# Refining a minibinder against an Amycolatopsis PE domain protein

A phenylalanine on one of the target's helices is the landmark of this binding site, with side chains from two binder helices gathered around its ring. The target is a PE domain-containing protein from Amycolatopsis, and the binder is a three-helix minibinder of 66 residues.

Target sequence: MSQGFAVDTDAVSRYIAKVEKALVLLRPSYQALVDHDPQKTATWLEDLAGKPPEHSGGPQDFHRACEAFVRESVQLYFELMEKFGYALGNLEKIVSAGNQAMAAYRQRDQEAAERLNKILRKLD

Starting binder sequence: SKAERKKKRKELRKYVKIILKYLSPEEKKKLKKFVKALLLLEAVVYGEFDEDVEEEIEEEFGLEED

Every structure and binding outcome described here is computed rather than measured. Each step mutates the working design, the best binder so far, and is judged against it.

## Step 1: I19L

Binder Ile19, in helix 1, rests against target Phe62, Ala65, Cys66 and the landmark Phe69. The I19L form is predicted to perform worse than the working design, so isoleucine stays. Leucine reaches the same residues, but binder Glu27 loses contact with target Trp44. The different branching may shift how the helices sit.

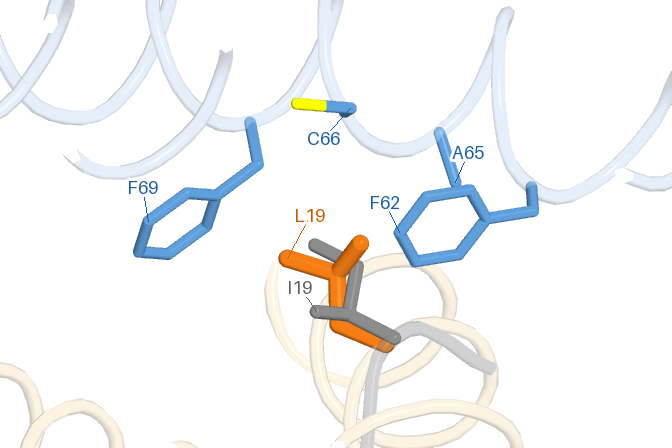
I19L beside target Phe62, Ala65, Cys66 and Phe69, with the old side chain gray, the new one orange and target residues blue. Each close-up shows one of several predicted models, with close polar atoms joined by dashes; the text follows the consensus of the predictions, so the two can differ.

## Step 2: L41W

In binder helix 2, Leu41 touches a hydrophobic patch of target Leu26, Leu33, Leu80, Met81 and Phe84. Following L41W, the binder is expected to bind about as strongly as before, and the mutation is set aside. Tryptophan gives up Leu80 and Met81, reaches target Tyr30 and Leu88, and hydrogen-bonds to Ser29. These gains and losses may cancel.

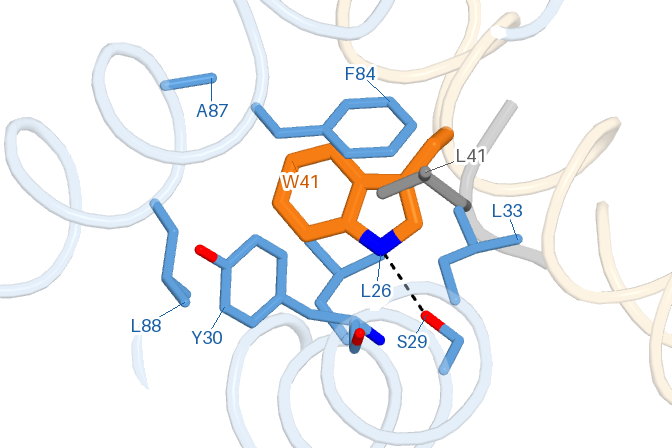
L41W among target Leu26, Ser29, Tyr30, Leu33, Phe84 and Leu88.

## Step 3: K30R, A37K and L41W

Along binder helix 2, Lys30 lies on target Trp44, Ala37 meets Ser29 and Leu33, and Leu41 occupies its hydrophobic patch. With K30R, A37K and L41W in place, the modelled binder plausibly binds better, and it becomes the working design.

Arg30 keeps the Trp44 contact, Lys37 grazes target His36, and Trp41 settles against Ala32, Leu33 and His36. Tryptophan sat differently when introduced alone, so its effect may depend on its neighbours. No single mutation can take the credit.

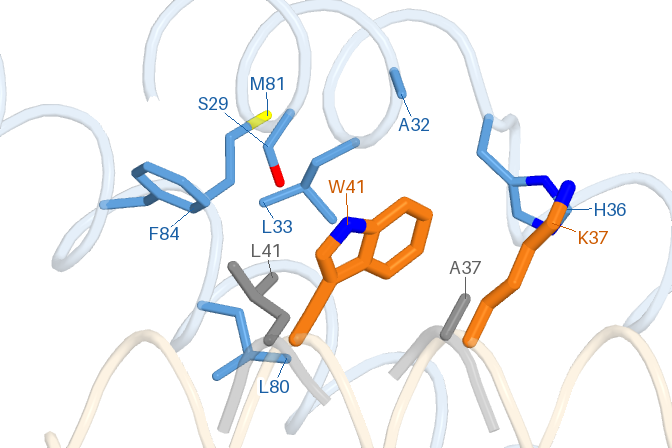
L41W and A37K with target Ser29, Ala32, Leu33, His36 and Phe84.

## Step 4: K8Y

Lys8, early in binder helix 1, only brushes target Glu72 and Gln75. K8Y is predicted to be binding-neutral and is not kept. Tyrosine lies against target Glu72 and Leu76 and hydrogen-bonds to the Glu72 backbone. At the interface edge, such a bond may merely replace one to water.

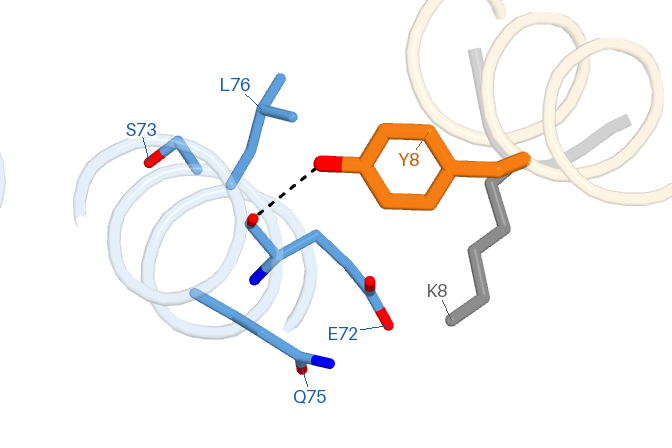
K8Y near target Glu72, Ser73, Gln75 and Leu76.

## Step 5: I18Y

Binder Ile18, in helix 1, contacts target Asp61 and Ala65. In the predictions, the I18Y form performs on a par with the working design, which stands. Tyrosine adds target Phe62, but binder Tyr22 loses its hydrogen bond and packing with Asp61, possibly offsetting the addition.

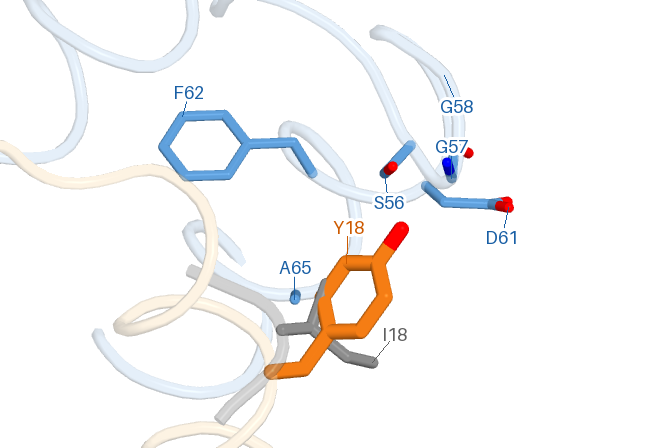
I18Y with target Asp61, Phe62 and Ala65.

## Step 6: L23Y, K37H and E42I

Binder Leu23, in the loop after helix 1, leans on target Phe62. In helix 2, Lys37 skims target His36 and Glu42 meets Leu80. Following L23Y, K37H and E42I, the binder is predicted to bind far more weakly, and the set is discarded. The binder can no longer be placed reliably on the target, so its contacts cannot explain the loss.

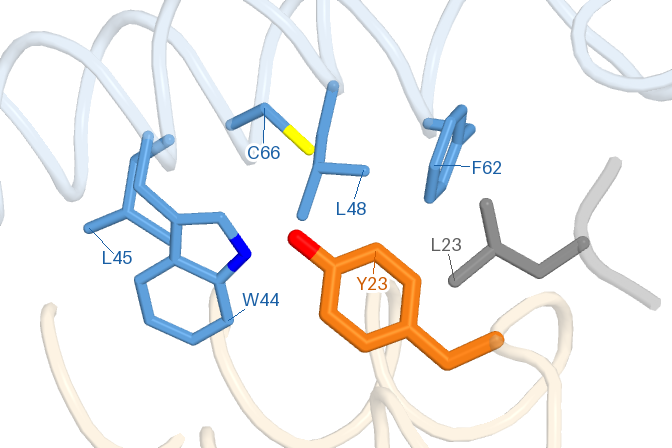
L23Y with target Trp44, Leu45, Leu48, Phe62 and Cys66.

## Step 7: R9K, Y15E and F34Y

In binder helix 1, Arg9 touches target Leu76, and Tyr15 covers Ala65, Ala68 and Phe69. Phe34, in helix 2, sits among target His36, Pro38, Thr41, Phe69 and Ser73. With R9K, Y15E and F34Y in place, computed binding is much the same, and none is carried forward.

Lys9 has no lasting partner, Glu15 loses Phe69, and Tyr34 retains His36, Thr41 and Phe69. A new hydrogen bond from binder Trp41 to the target Ser29 backbone may help compensate.

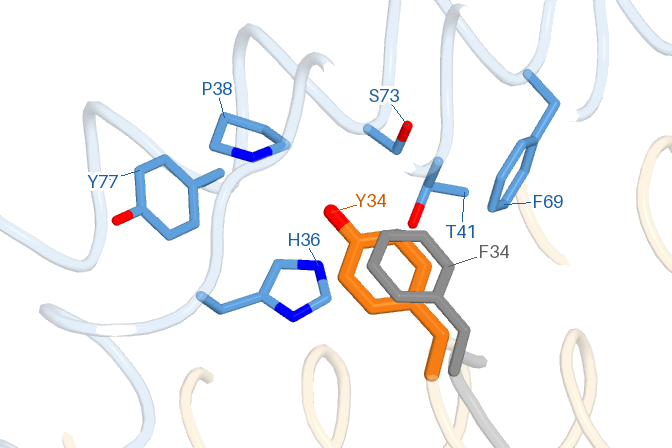
F34Y among target His36, Pro38, Thr41, Phe69 and Ser73.

## Step 8: I19A

Binder Ile19 still spans target Phe62, Ala65, Cys66 and Phe69. I19A is a predicted loss for binding and is dropped. Alanine's methyl group reaches only Phe62, suggesting that this version of the binder benefits from isoleucine's particular fit.

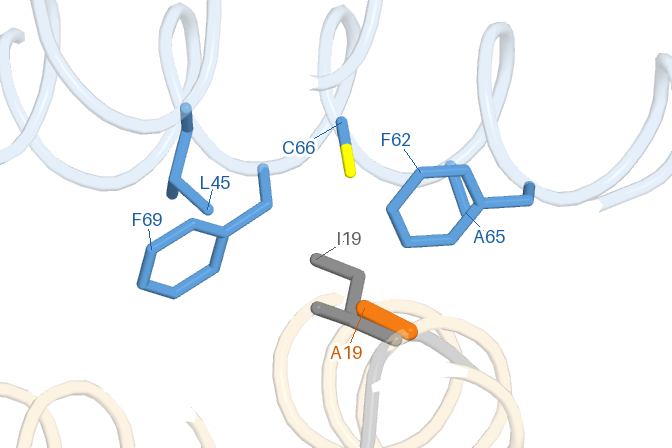
I19A facing target Phe62, Ala65, Cys66 and Phe69.

## Step 9: E27R, E42M and V45I

On binder helix 2, Glu27 rests on target Trp44, Glu42 on Leu80, and Val45 on Leu80, Lys83 and Phe84. The form carrying E27R, E42M and V45I is predicted to perform far worse than the working design and is rejected.

Met42 adds target Leu76 and Ile45 keeps valine's partners, but Arg27 leaves Trp44 for a glancing contact with target Lys51. Binder Tyr22 also loses target Asp61. Removing two negative charges and adding a positive one may contribute, though the effects cannot be separated.

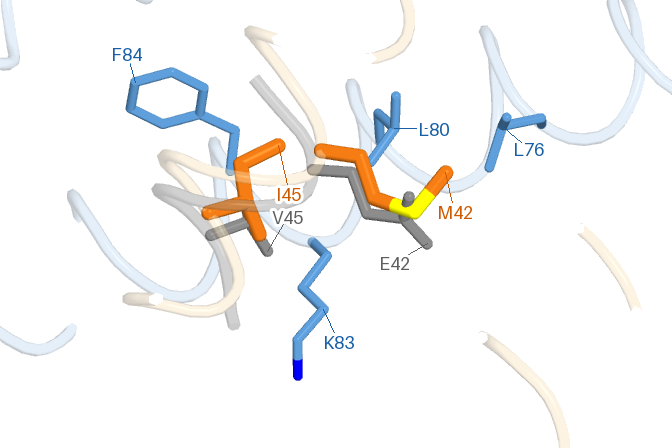
V45I and E42M beside target Leu76, Leu80, Lys83 and Phe84.

## Step 10: V16Y

Val16, in binder helix 1, touches target Phe69. Following V16Y, the binder is expected to hold the target about as strongly as before, so valine remains. Tyrosine also touches only Phe69, and its extra bulk apparently finds no further use.

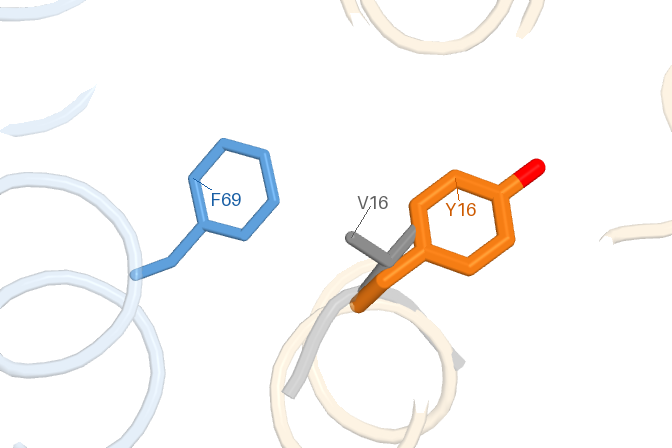
V16Y next to target Phe69.

## Step 11: E27Q

Binder Glu27 lies against target Trp44 near the start of helix 2. With E27Q in place, the modelled binder plausibly binds the same, and the working design is unchanged. Glutamine has a similar shape and preserves the contact, suggesting that the negative charge is dispensable here.

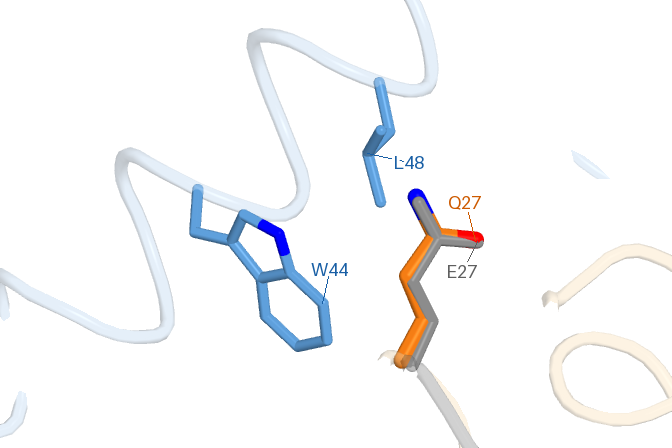
E27Q beside target Trp44 and Leu48.

## Step 12: E27F

The same binder glutamate beside target Trp44 now becomes aromatic. E27F is a computed loss for binding, so Glu27 stays. Phenylalanine still meets Trp44, but binder Tyr22 loses its hold on target Asp61. A rigid ring may fit less easily than flexible, polar glutamate or glutamine.

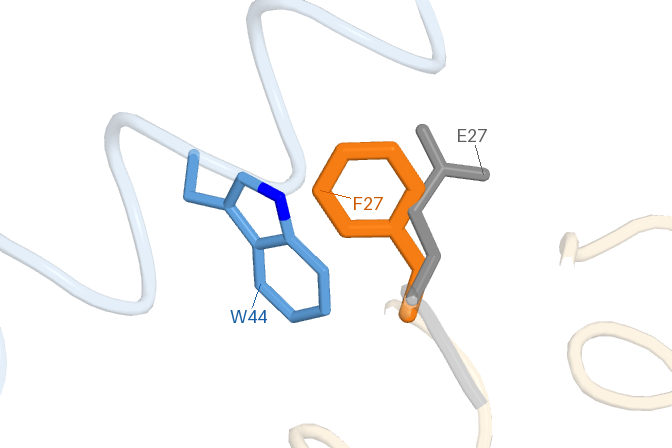
E27F beside target Trp44.

## Step 13: F34E

Binder Phe34, in helix 2, touches target Pro38 and Phe69 as well as the polar His36, Thr41 and Ser73. The F34E form is predicted to perform better than the working design and replaces it.

Glutamate hydrogen-bonds to His36 and Thr41, probably satisfying polar groups that a phenyl ring could only cover. Binder Tyr22 and Trp41 also gain hydrogen bonds to the target backbone, at Gly58 and Ser29 respectively.

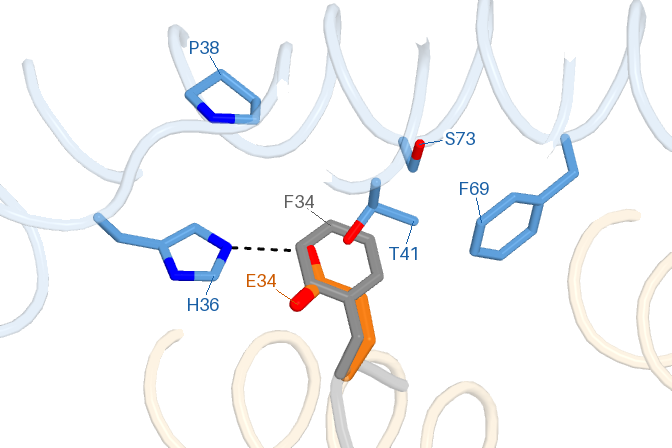
F34E among target His36, Pro38, Thr41, Phe69 and Ser73.

## Step 14: L39M, V44H and E56N

Binder Val44, late in helix 2, touches target Phe84, while Leu39 in that helix and Glu56 in helix 3 make no persistent target contact. Following L39M, V44H and E56N, the binder is predicted to bind more strongly, and all three are kept.

His44 reaches target Leu25, Leu26 and Phe84 and hydrogen-bonds to Ser29, while Met39 and Asn56 remain without partners. Elsewhere, binder Glu27 and Leu38 gain packing, but hydrogen bonds from binder Glu34 to target His36 and from binder Tyr46 to target Glu79 disappear. Histidine, a ring able to both pack and hydrogen-bond, is the likeliest contributor, although it is not tested alone.

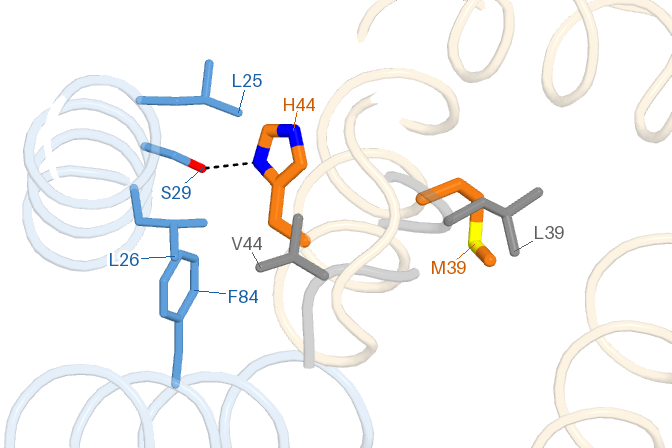
V44H and L39M with target Leu25, Leu26, Ser29 and Phe84.

## Step 15: L12F

Leu12, in binder helix 1, contacts target Phe69 and Glu72. With L12F in place, predicted binding is about the same, and leucine is retained. The ring adds target Ser73, but binder Leu38 loses that residue and binder Tyr15 loses Phe69. Packing seems only to be redistributed.

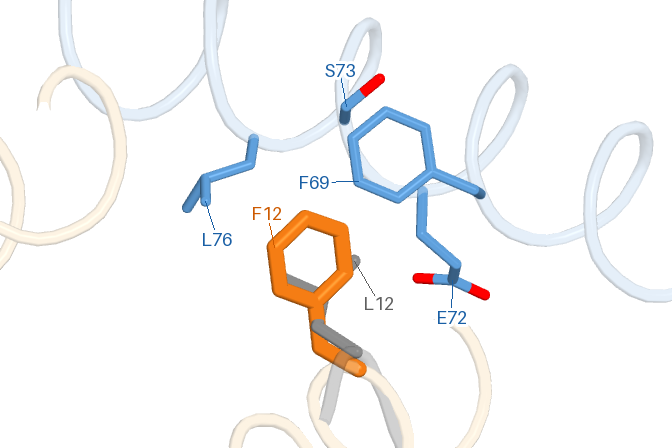
L12F near target Phe69, Glu72, Ser73 and Leu76.

## Step 16: L23K, V35A and E42D

Binder loop residue Leu23 meets target Phe62, while Val35 and Glu42 in helix 2 meet Phe69 and Leu80. Together, L23K, V35A and E42D are a large predicted loss for binding and are discarded.

Lys23 touches target Leu48 and Phe62, Asp42 keeps Leu80, and Ala35 scarcely reaches Phe69. Binder Glu27 loses target Trp44, and binder Glu34 loses its hydrogen bond to Thr41. A charge among hydrophobic residues and thinner packing on Phe69 could both be costly.

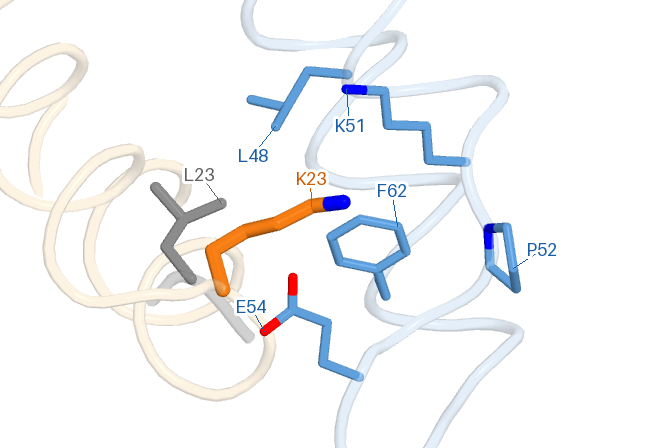
L23K with target Leu48, Lys51, Glu54 and Phe62.

## Step 17: I19S

Binder Ile19, against target Phe62, Ala65, Cys66 and Phe69, now becomes small and polar. The I19S form is predicted to perform on a par with the working design, which keeps isoleucine.

Serine loses Phe69 and only skims the others, so local contacts do not explain why it is tolerated when leucine and alanine were not. The binder has changed since those steps, and hydrogen bonds gained from binder Glu34 to target His36 and from binder Tyr46 to target Lys83 may compensate.

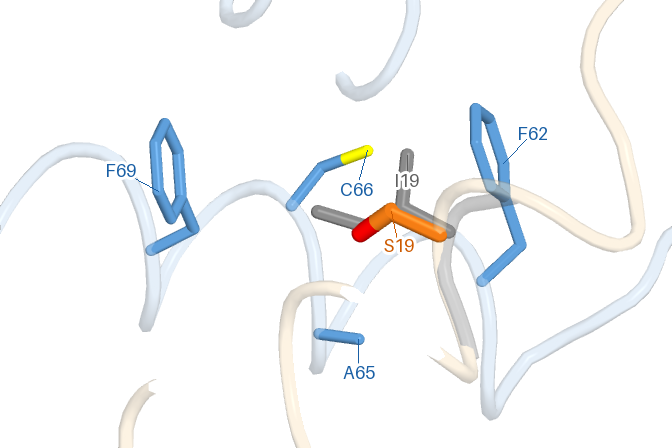
I19S facing target Phe62, Ala65, Cys66 and Phe69.

## Step 18: L12Y, R30A and E34I

Binder Leu12 touches target Phe69 and Glu72, Arg30 lies on Trp44, and Glu34 hydrogen-bonds to Thr41. Following L12Y, R30A and E34I, the binder is expected to bind more weakly, and the set is not kept.

Tyr12 adds a hydrogen bond to target Ser73, and Ala30 still touches Trp44. Ile34 contacts Thr41 and Trp44, but its side chain cannot hydrogen-bond. That loss would agree with step 13, though either companion mutation may share responsibility.

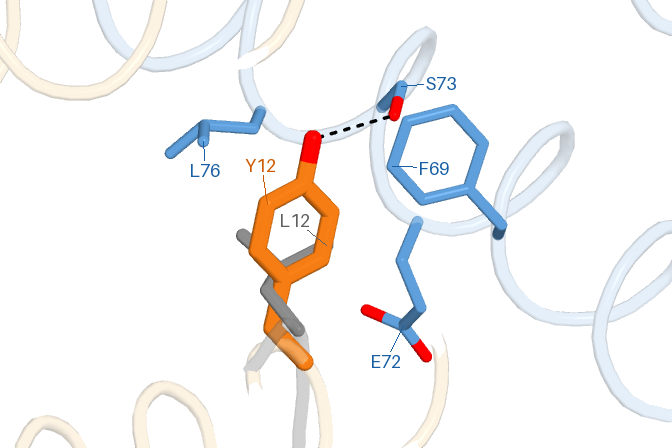
L12Y near target Phe69, Glu72, Ser73 and Leu76.

## The final design

The best design comes from step 14 and is predicted to bind far better than the start, with a confidently modelled interface. It carries K30R, F34E, A37K, L39M, L41W, V44H and E56N.

Final binder sequence: SKAERKKKRKELRKYVKIILKYLSPEEKKRLKKEVKKLMLWEAHVYGEFDEDVEENIEEEFGLEED

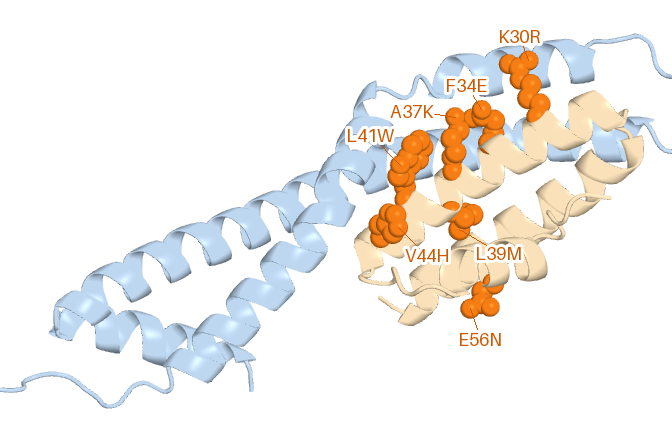
The final complex, with the target pale blue, the binder pale orange and side chains that differ from the start as orange spheres.

## What this target wants from a binder

The predictions favor a hydrophobic face over target Phe62 and Phe69, supplied by binder Leu12, Tyr15, Val16, Ile19, Tyr22, Leu23, Leu31 and Val35. Isoleucine is the safest choice at 19, although its importance seems to depend on the surrounding design. Aromatic replacements at 8, 12, 16 and 18 offer no predicted advantage.

Along helix 2, the predictions favor side chains that combine packing with hydrogen bonding. Glutamate at 34, facing target Thr41, has the clearest support. Trp41 and His44 near target Ser29, and Arg30 on target Trp44, are supported only as parts of combinations. Position 27 suits glutamate or glutamine better than phenylalanine.

The largest predicted losses all pair a change at binder Glu42 with one at Leu23 or Glu27, alongside a third mutation. Because their individual roles remain unresolved, the predictions favor avoiding such combinations and preserving these residues' contacts with target Leu80, Phe62 and Trp44.